Fitting a minibinder to a bacterial HPA2-like acetyltransferase

An exposed beta strand poses two chemical problems at once. Its backbone offers hydrogen bonds that demand precise alignment, while its side chains present a mix of oily and charged surfaces. This site on the bacterial histone acetyltransferase HPA2-like acetyltransferase has such a strand, with helices nearby.

The target sequence is: MQVKKFSEAELVALLENPNNPIFVFELEGQVVGHLFCELSTATGDVLEPVKTLFIDDLCVANSARSQKIGEQLYEFALSYAKEQGCHNLTLDVWADNAGAVRFYERQGMKPQKFRMEQIIE

The starting minibinder, 83 residues long, is: DSDKYQRIILIRPDPDTGKLLVITVTVDDDGVSVSLRDFDGNGDVEDYEVEAFLNDDGTAVIVIVRNKETNTEQTLTLPLLKQ

The two are predicted to dock like this:
Amino acid sequence: MQVKKFSEAELVALLENPNNPIFVFELEGQVVGHLFCELSTATGDVLEPVKTLFIDDLCVANSARSQKIGEQLYEFALSYAKEQGCHNLTLDVWADNAGAVRFYERQGMKPQKFRMEQIIE
Amino acid sequence: DSDKYQRIILIRPDPDTGKLLVITVTVDDDGVSVSLRDFDGNGDVEDYEVEAFLNDDGTAVIVIVRNKETNTEQTLTLPLLKQ
């Protein structure tokens, strides 16, 4: 599972928004992972707002990978989204990261959209 | 020496004041404990009160954060990792 690194300045910017909570999880005194989240509500011309929990980063510590912690972090995010009244739980994954794609499909996620590209040169 | 200890550390600003808070919730055999500190300071949060307790079926912790200066209250529900 690929880990996104945040600089100190990026973390400060994220933490200025109360809709961008950071969760760090410890079991038996050892960090097992983290979740960086974004709560958003689609607004504007829509008649019913759509509330989404977006997973910015779901990270399992290298020391905890054999403990199925990833599934438990996903379940935490799903339960949290339900408690927050979200319509859906979303994230982005690179198409060539087959391991992450399989992991999220096993949790029940389905593709919402595709970003298509053509490399120039 | 399996231990039923788990800890959730939540970092976010107080939506009313912008103060960046660190809320630490620990659940073990003795129950639930919670602490709160200012992320940028030396733990001076005298305007805040915090309490935490398990929900009815023990699957989540309810955390209540009160700011006495602004007379505001936030309730957070933090699901527990399954053991």

At the outset, the binder's first strand pairs with target Ile22, Val24 and Glu26, and its tail lies against a target helix. Each variant makes one or more swaps in the current lead, the best binder so far, and is compared with it. All structures and changes in binding here come from computation, not measurement.

Does p.Ile9Leu send binding up or down, or leave it flat? Prediction: Far down. Binder Ile9 forms a backbone hydrogen bond with target Val24, and the variant cannot be placed reliably. Leucine has the same backbone groups, so that contact does not explain the loss.

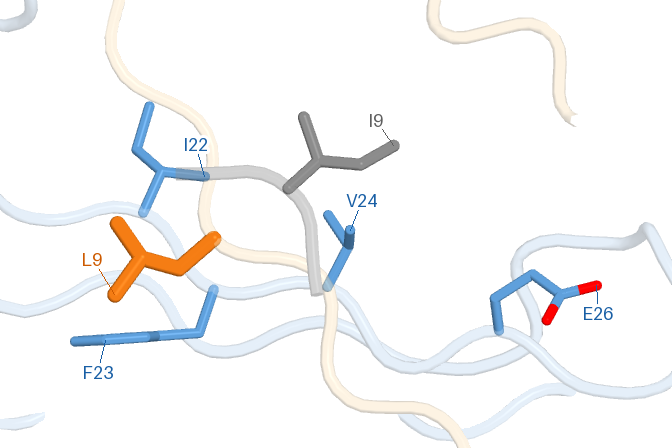
The p.Ile9Leu swap, old side chain gray and new orange, with target Ile22, Phe23, Val24 and Glu26 in blue. The close-ups each come from a single predicted structure, whose polar contacts are dashed; a bond that most other predictions lack is treated as absent in the text.

With p.Tyr5Lys/p.Arg7His, would the binder hold on more firmly? Prediction: No, far less firmly. Binder Tyr5 rests against target Glu28 and Gly29, and binder Arg7 forms a salt bridge with target Glu26. No dependable complex emerges. A shorter, mostly neutral histidine might forfeit the bridge, but either swap could be responsible.

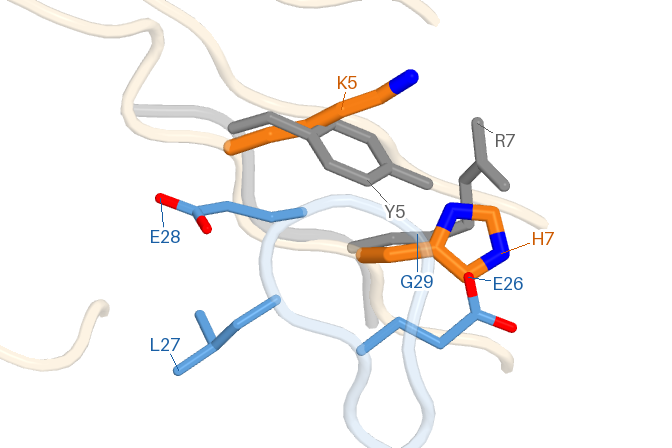
The p.Tyr5Lys/p.Arg7His swaps, overlaid near target Glu26, Glu28 and Gly29.

In what direction, if any, would p.Leu10Lys/p.Ser33Thr move binding? Prediction: Sharply downward. Binder Leu10 lies against target Pro21 and Phe23, while binder Ser33 has no lasting contact. The variant's placement is uncertain, plausibly because lysine brings charge to an oily patch, though its effect is not isolated.

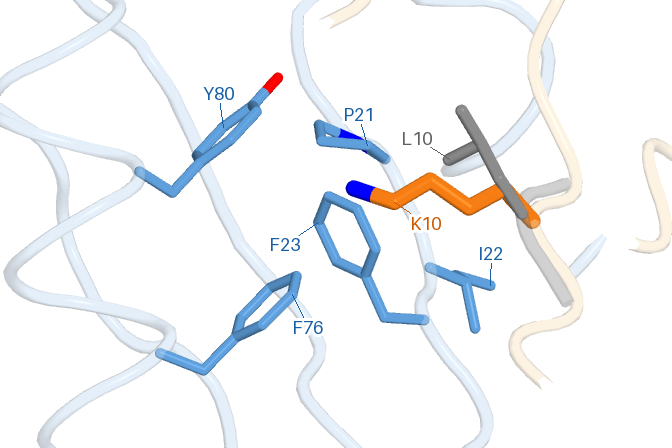
The p.Leu10Lys swap, overlaid near target Pro21, Phe23 and Tyr80.

Is this binder improved by p.Arg7Pro? Prediction: It appears not; binding worsens greatly. Binder Arg7 pairs with target Glu26 through both backbone and charge. Proline has neither a backbone NH nor a charge, which may be why no convincing fit is found.

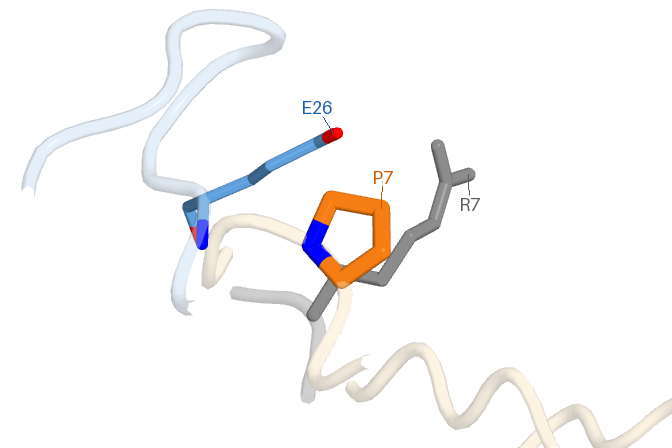
The p.Arg7Pro swap, overlaid beside target Glu26.

Up, down or flat: how does p.Ile8Thr/p.Thr77Ser affect binding? Prediction: Far down. Binder Ile8 sits against target Phe25, whereas binder Thr77 only grazes target Glu83. The variant has no clear docking position. Polar threonine may suit the aromatic ring poorly, although the second swap could contribute.

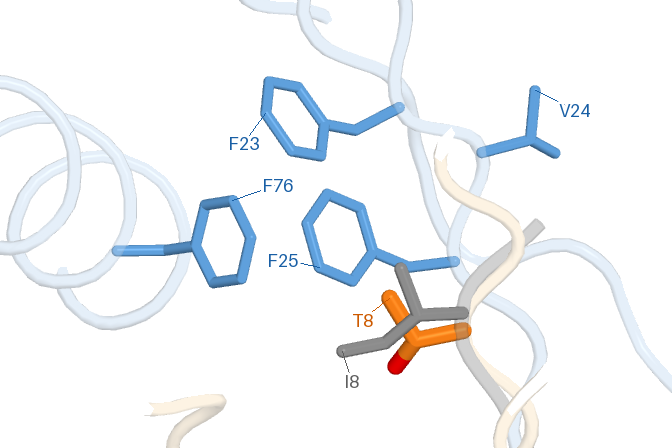
The p.Ile8Thr swap with target Phe23, Phe25 and Phe76.

Would p.Arg12Leu/p.Gln83Arg give a firmer hold? Prediction: No, about as firm as before. Binder Arg12 just brushes target Pro21, while leucine settles against both it and target Tyr80. Binder Arg83 skims target Ser66, and binder Lys4 gains a hydrogen bond to target Glu28, but binder Leu81 leaves target Phe25. Gains and losses may cancel, and the starting design remains the current lead.

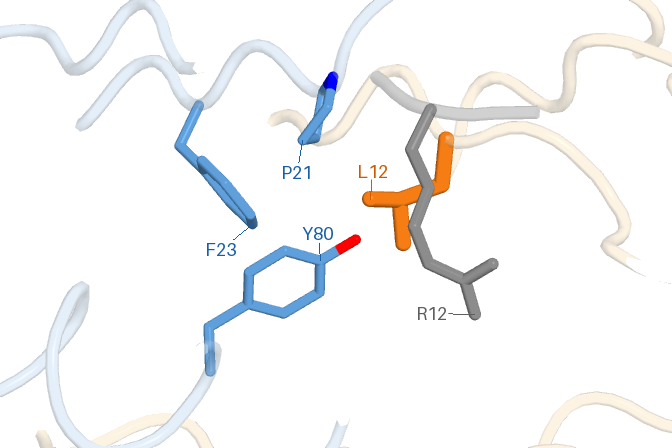
The p.Arg12Leu swap, overlaid near target Pro21, Phe23 and Tyr80.

Which way, if any, would p.Leu81Glu move binding? Prediction: Steeply downward. Binder Leu81 nestles against target Phe25, Leu27 and Gln72, and with glutamate no reliable complex appears. This largely oily patch probably cannot repay the cost of stripping water from a charge.

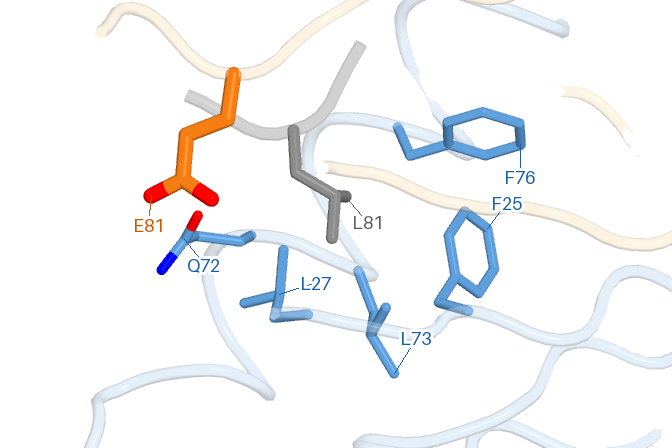
The p.Leu81Glu swap, overlaid near target Phe25, Leu27 and Gln72.

Is the binder improved by p.Leu10Met? Prediction: It appears so. Binder Leu10 touches target Pro21 and Phe23, and methionine keeps only Phe23. Its flexible, nonpolar chain may fit the ring more comfortably, though the contacts alone do not explain the gain. This variant becomes the current lead.

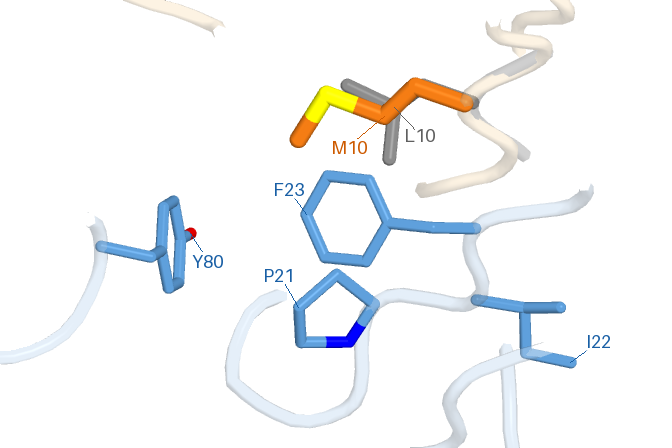
The p.Leu10Met swap with target Pro21, Phe23 and Tyr80.

Up, down or flat: what does p.Ile9Trp/p.Lys82Arg do to binding? Prediction: Down. Binder Trp9 keeps the backbone bond to target Val24, adds one to Ile22, and meets target Pro21, Phe23, Phe76 and Tyr80. However, the binder sits differently, and its residue 82 loses a backbone hydrogen bond to target Gln72. One well-connected residue need not make a better interface.

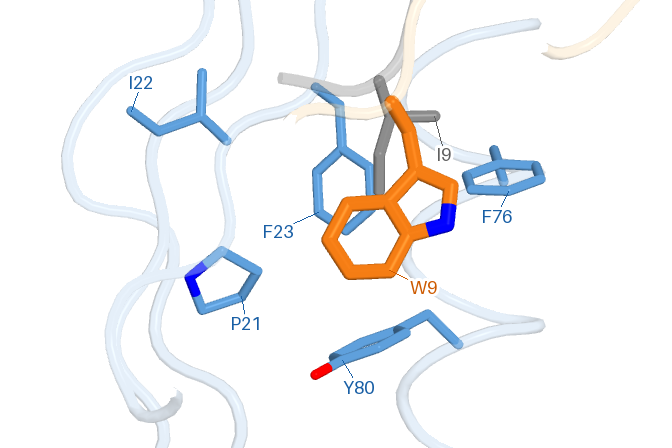
The p.Ile9Trp swap, overlaid near target Phe23, Phe76 and Tyr80.

With p.Lys4Val/p.Leu81Phe, would the binder grip more firmly? Prediction: No, much less firmly. Binder Lys4 hardly reaches target Glu28, while binder Leu81 fits among target Phe25, Leu27 and Gln72. The variant finds no trustworthy placement. A rigid ring may be too bulky there, but neither swap is tested alone.

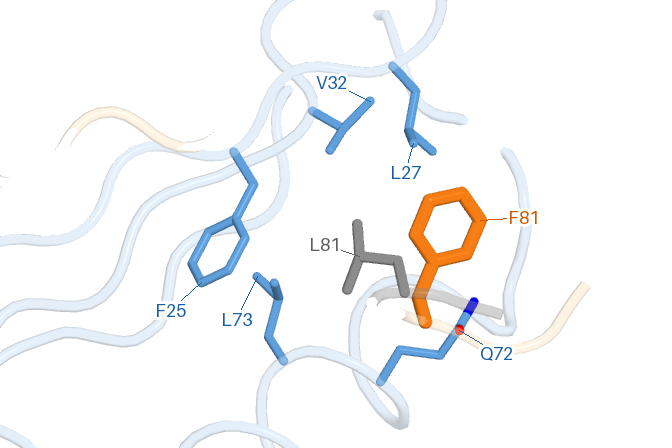
The p.Leu81Phe swap, overlaid near target Phe25, Leu27 and Val32.

In what direction, if any, would p.Arg7Asn/p.Ile9Val shift binding? Prediction: Sharply downward. Both swaps affect the paired strand, opposite target Glu26 and Val24, and the complex becomes uncertain. Losing arginine's salt bridge is one possible cause.

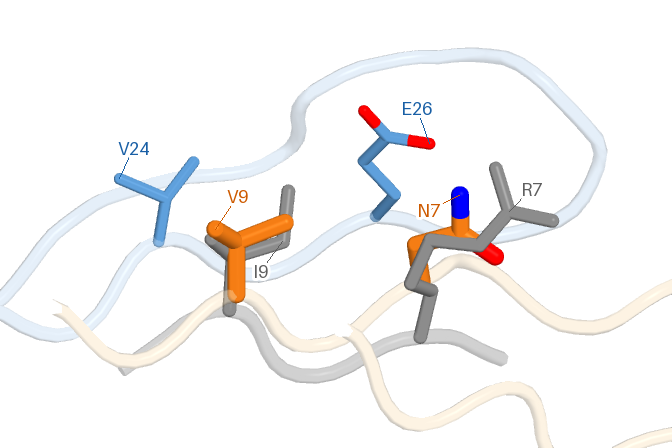
The p.Arg7Asn/p.Ile9Val swaps, overlaid near target Val24 and Glu26.

Is the binder, now carrying Met10, improved by p.Arg7Pro? Prediction: It appears not; binding again worsens greatly. The binder adopts another position, with its residue 7 bonded to the backbone of target Ile22 instead of Glu26. This suggests that proline disrupts the original strand pairing.

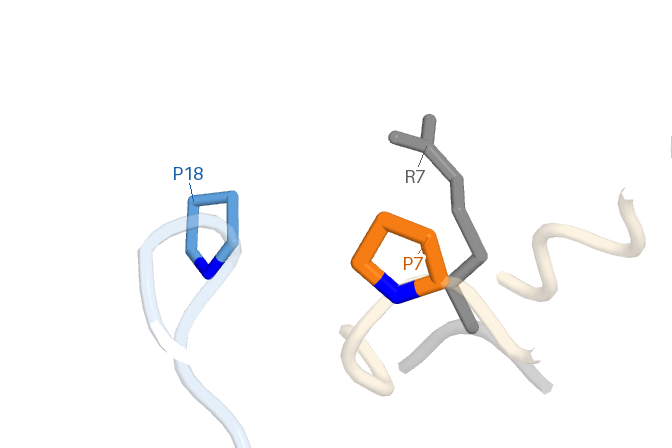
The p.Arg7Pro swap, overlaid near target Pro18.

Up, down or flat: how does p.Leu81Val affect binding? Prediction: Far down. Valine retains target Gln72 but loses Phe25 and Leu27. Being oily is apparently insufficient here without leucine's reach.

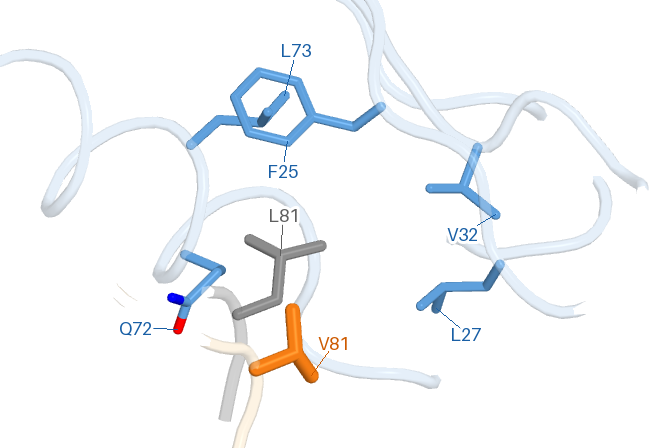
The p.Leu81Val swap with target Phe25, Leu27 and Gln72.

Would p.Ile9Leu/p.Pro79Leu tighten the hold? Prediction: No, it loosens greatly. Binder Ile9 pairs with target Val24, and binder Pro79 leans on Phe76 and Ser79 in the target helix. The variant cannot be docked with confidence. Since p.Ile9Leu fares badly alone in the starting design, this says little about Pro79.

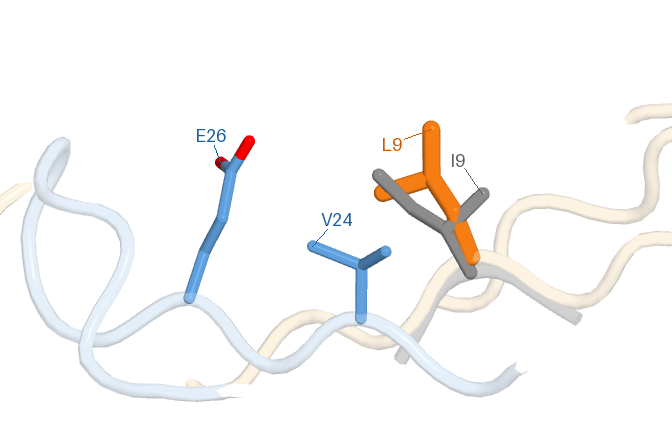
The p.Ile9Leu swap, overlaid near target Val24 and Glu26.

Which way, if any, would p.Ile9Leu/p.Pro13Arg move binding? Prediction: Upward. Binder Leu9 keeps the backbone bond to target Val24 and also presses against it. Where binder Pro13 lies along target Leu15 through Pro18, arginine keeps the Pro18 contact and hydrogen-bonds to the Leu15 backbone. The earlier Leu9 results suggest that arginine helps, but it is never tried alone. Both swaps enter the current lead.

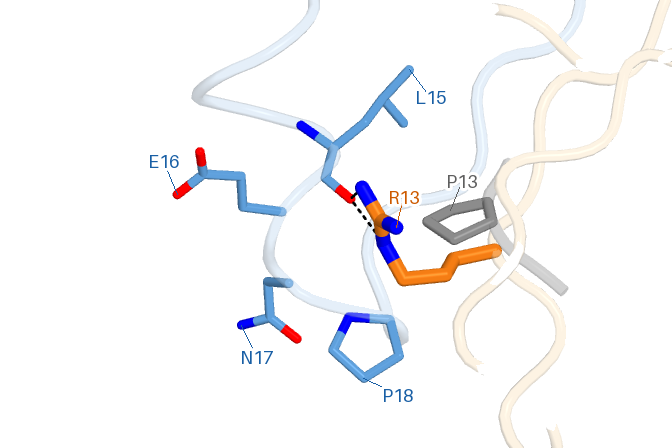
The p.Pro13Arg swap with target Leu15, Glu16, Asn17 and Pro18.

Is the binder improved by p.Tyr5Lys/p.Leu9Ser? Prediction: It appears so. The two positions give up packing against target Glu28, Gly29 and Val24 but keep their backbone pairing. Meanwhile, binder Met10 reaches target Tyr80, and binder Arg13 gains a salt bridge with target Glu16 and a hydrogen bond to its backbone. The benefit may therefore be indirect, and cannot be assigned to either swap. Both are carried forward.

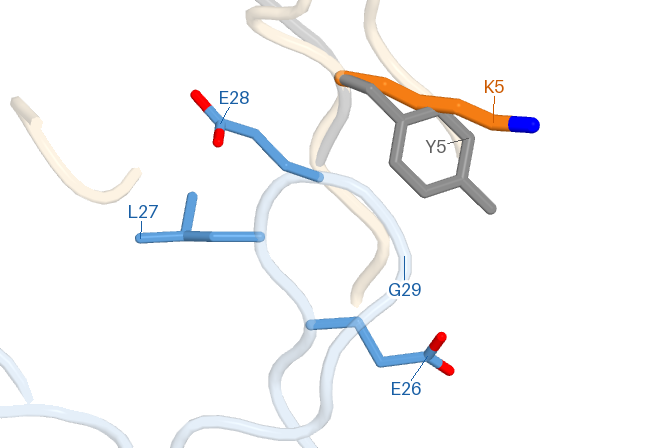
The p.Tyr5Lys swap with target Glu26, Glu28 and Gly29.

Up, down or flat: what does p.Gln83Asn do to binding? Prediction: Flat. Binder Gln83 only grazes target Leu27, and the shorter asparagine makes no lasting contact, so little seems to be at stake. The current lead is unchanged.

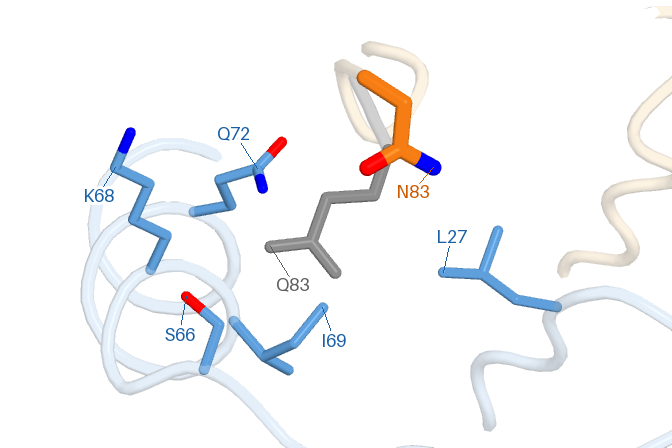
The p.Gln83Asn swap with target Leu27, Ser66 and Gln72.

The best design overall carries p.Tyr5Lys/p.Ile9Ser/p.Leu10Met/p.Pro13Arg. It is predicted to bind far better than the start, with a confidently modelled interface.

Its sequence is: DSDKKQRISMIRRDPDTGKLLVITVTVDDDGVSVSLRDFDGNGDVEDYEVEAFLNDDGTAVIVIVRNKETNTEQTLTLPLLKQ

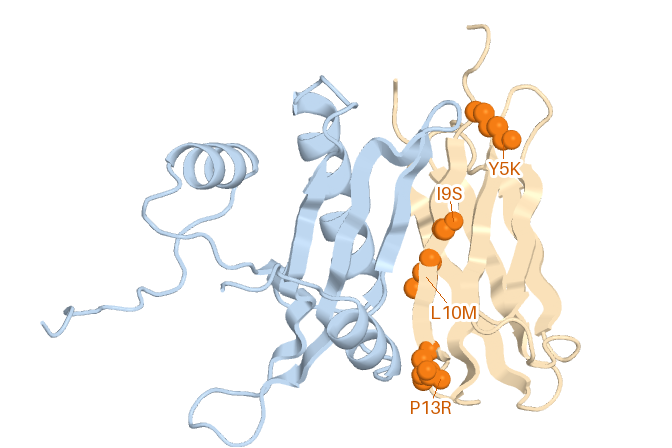
The final complex, target pale blue and binder pale orange, with side chains that differ from the start as orange spheres.

The predictions favor a binder whose positions 5, 7, 9 and 11 pair backbone to backbone with target Glu28, Glu26, Val24 and Ile22. Arginine is preferred at binder position 7, opposite an acidic residue. Position 9 follows no simple side-chain rule: serine serves in the best design, and leucine's outcome varies with the accompanying swaps.

Around that strand, the models favor nonpolar contacts: binder Ile8 on target Phe25 and Phe76, binder Met10 on target Phe23 and Tyr80, and binder Leu81 on target Leu27 and Gln72. Binder Arg13 adds polar contacts with target Leu15 and Glu16. The clearest things to avoid are proline at binder position 7 and an acidic or shorter residue at 81. Paired swaps also caution, less firmly, against polarity at 8, charge at 10 and extra bulk at 81.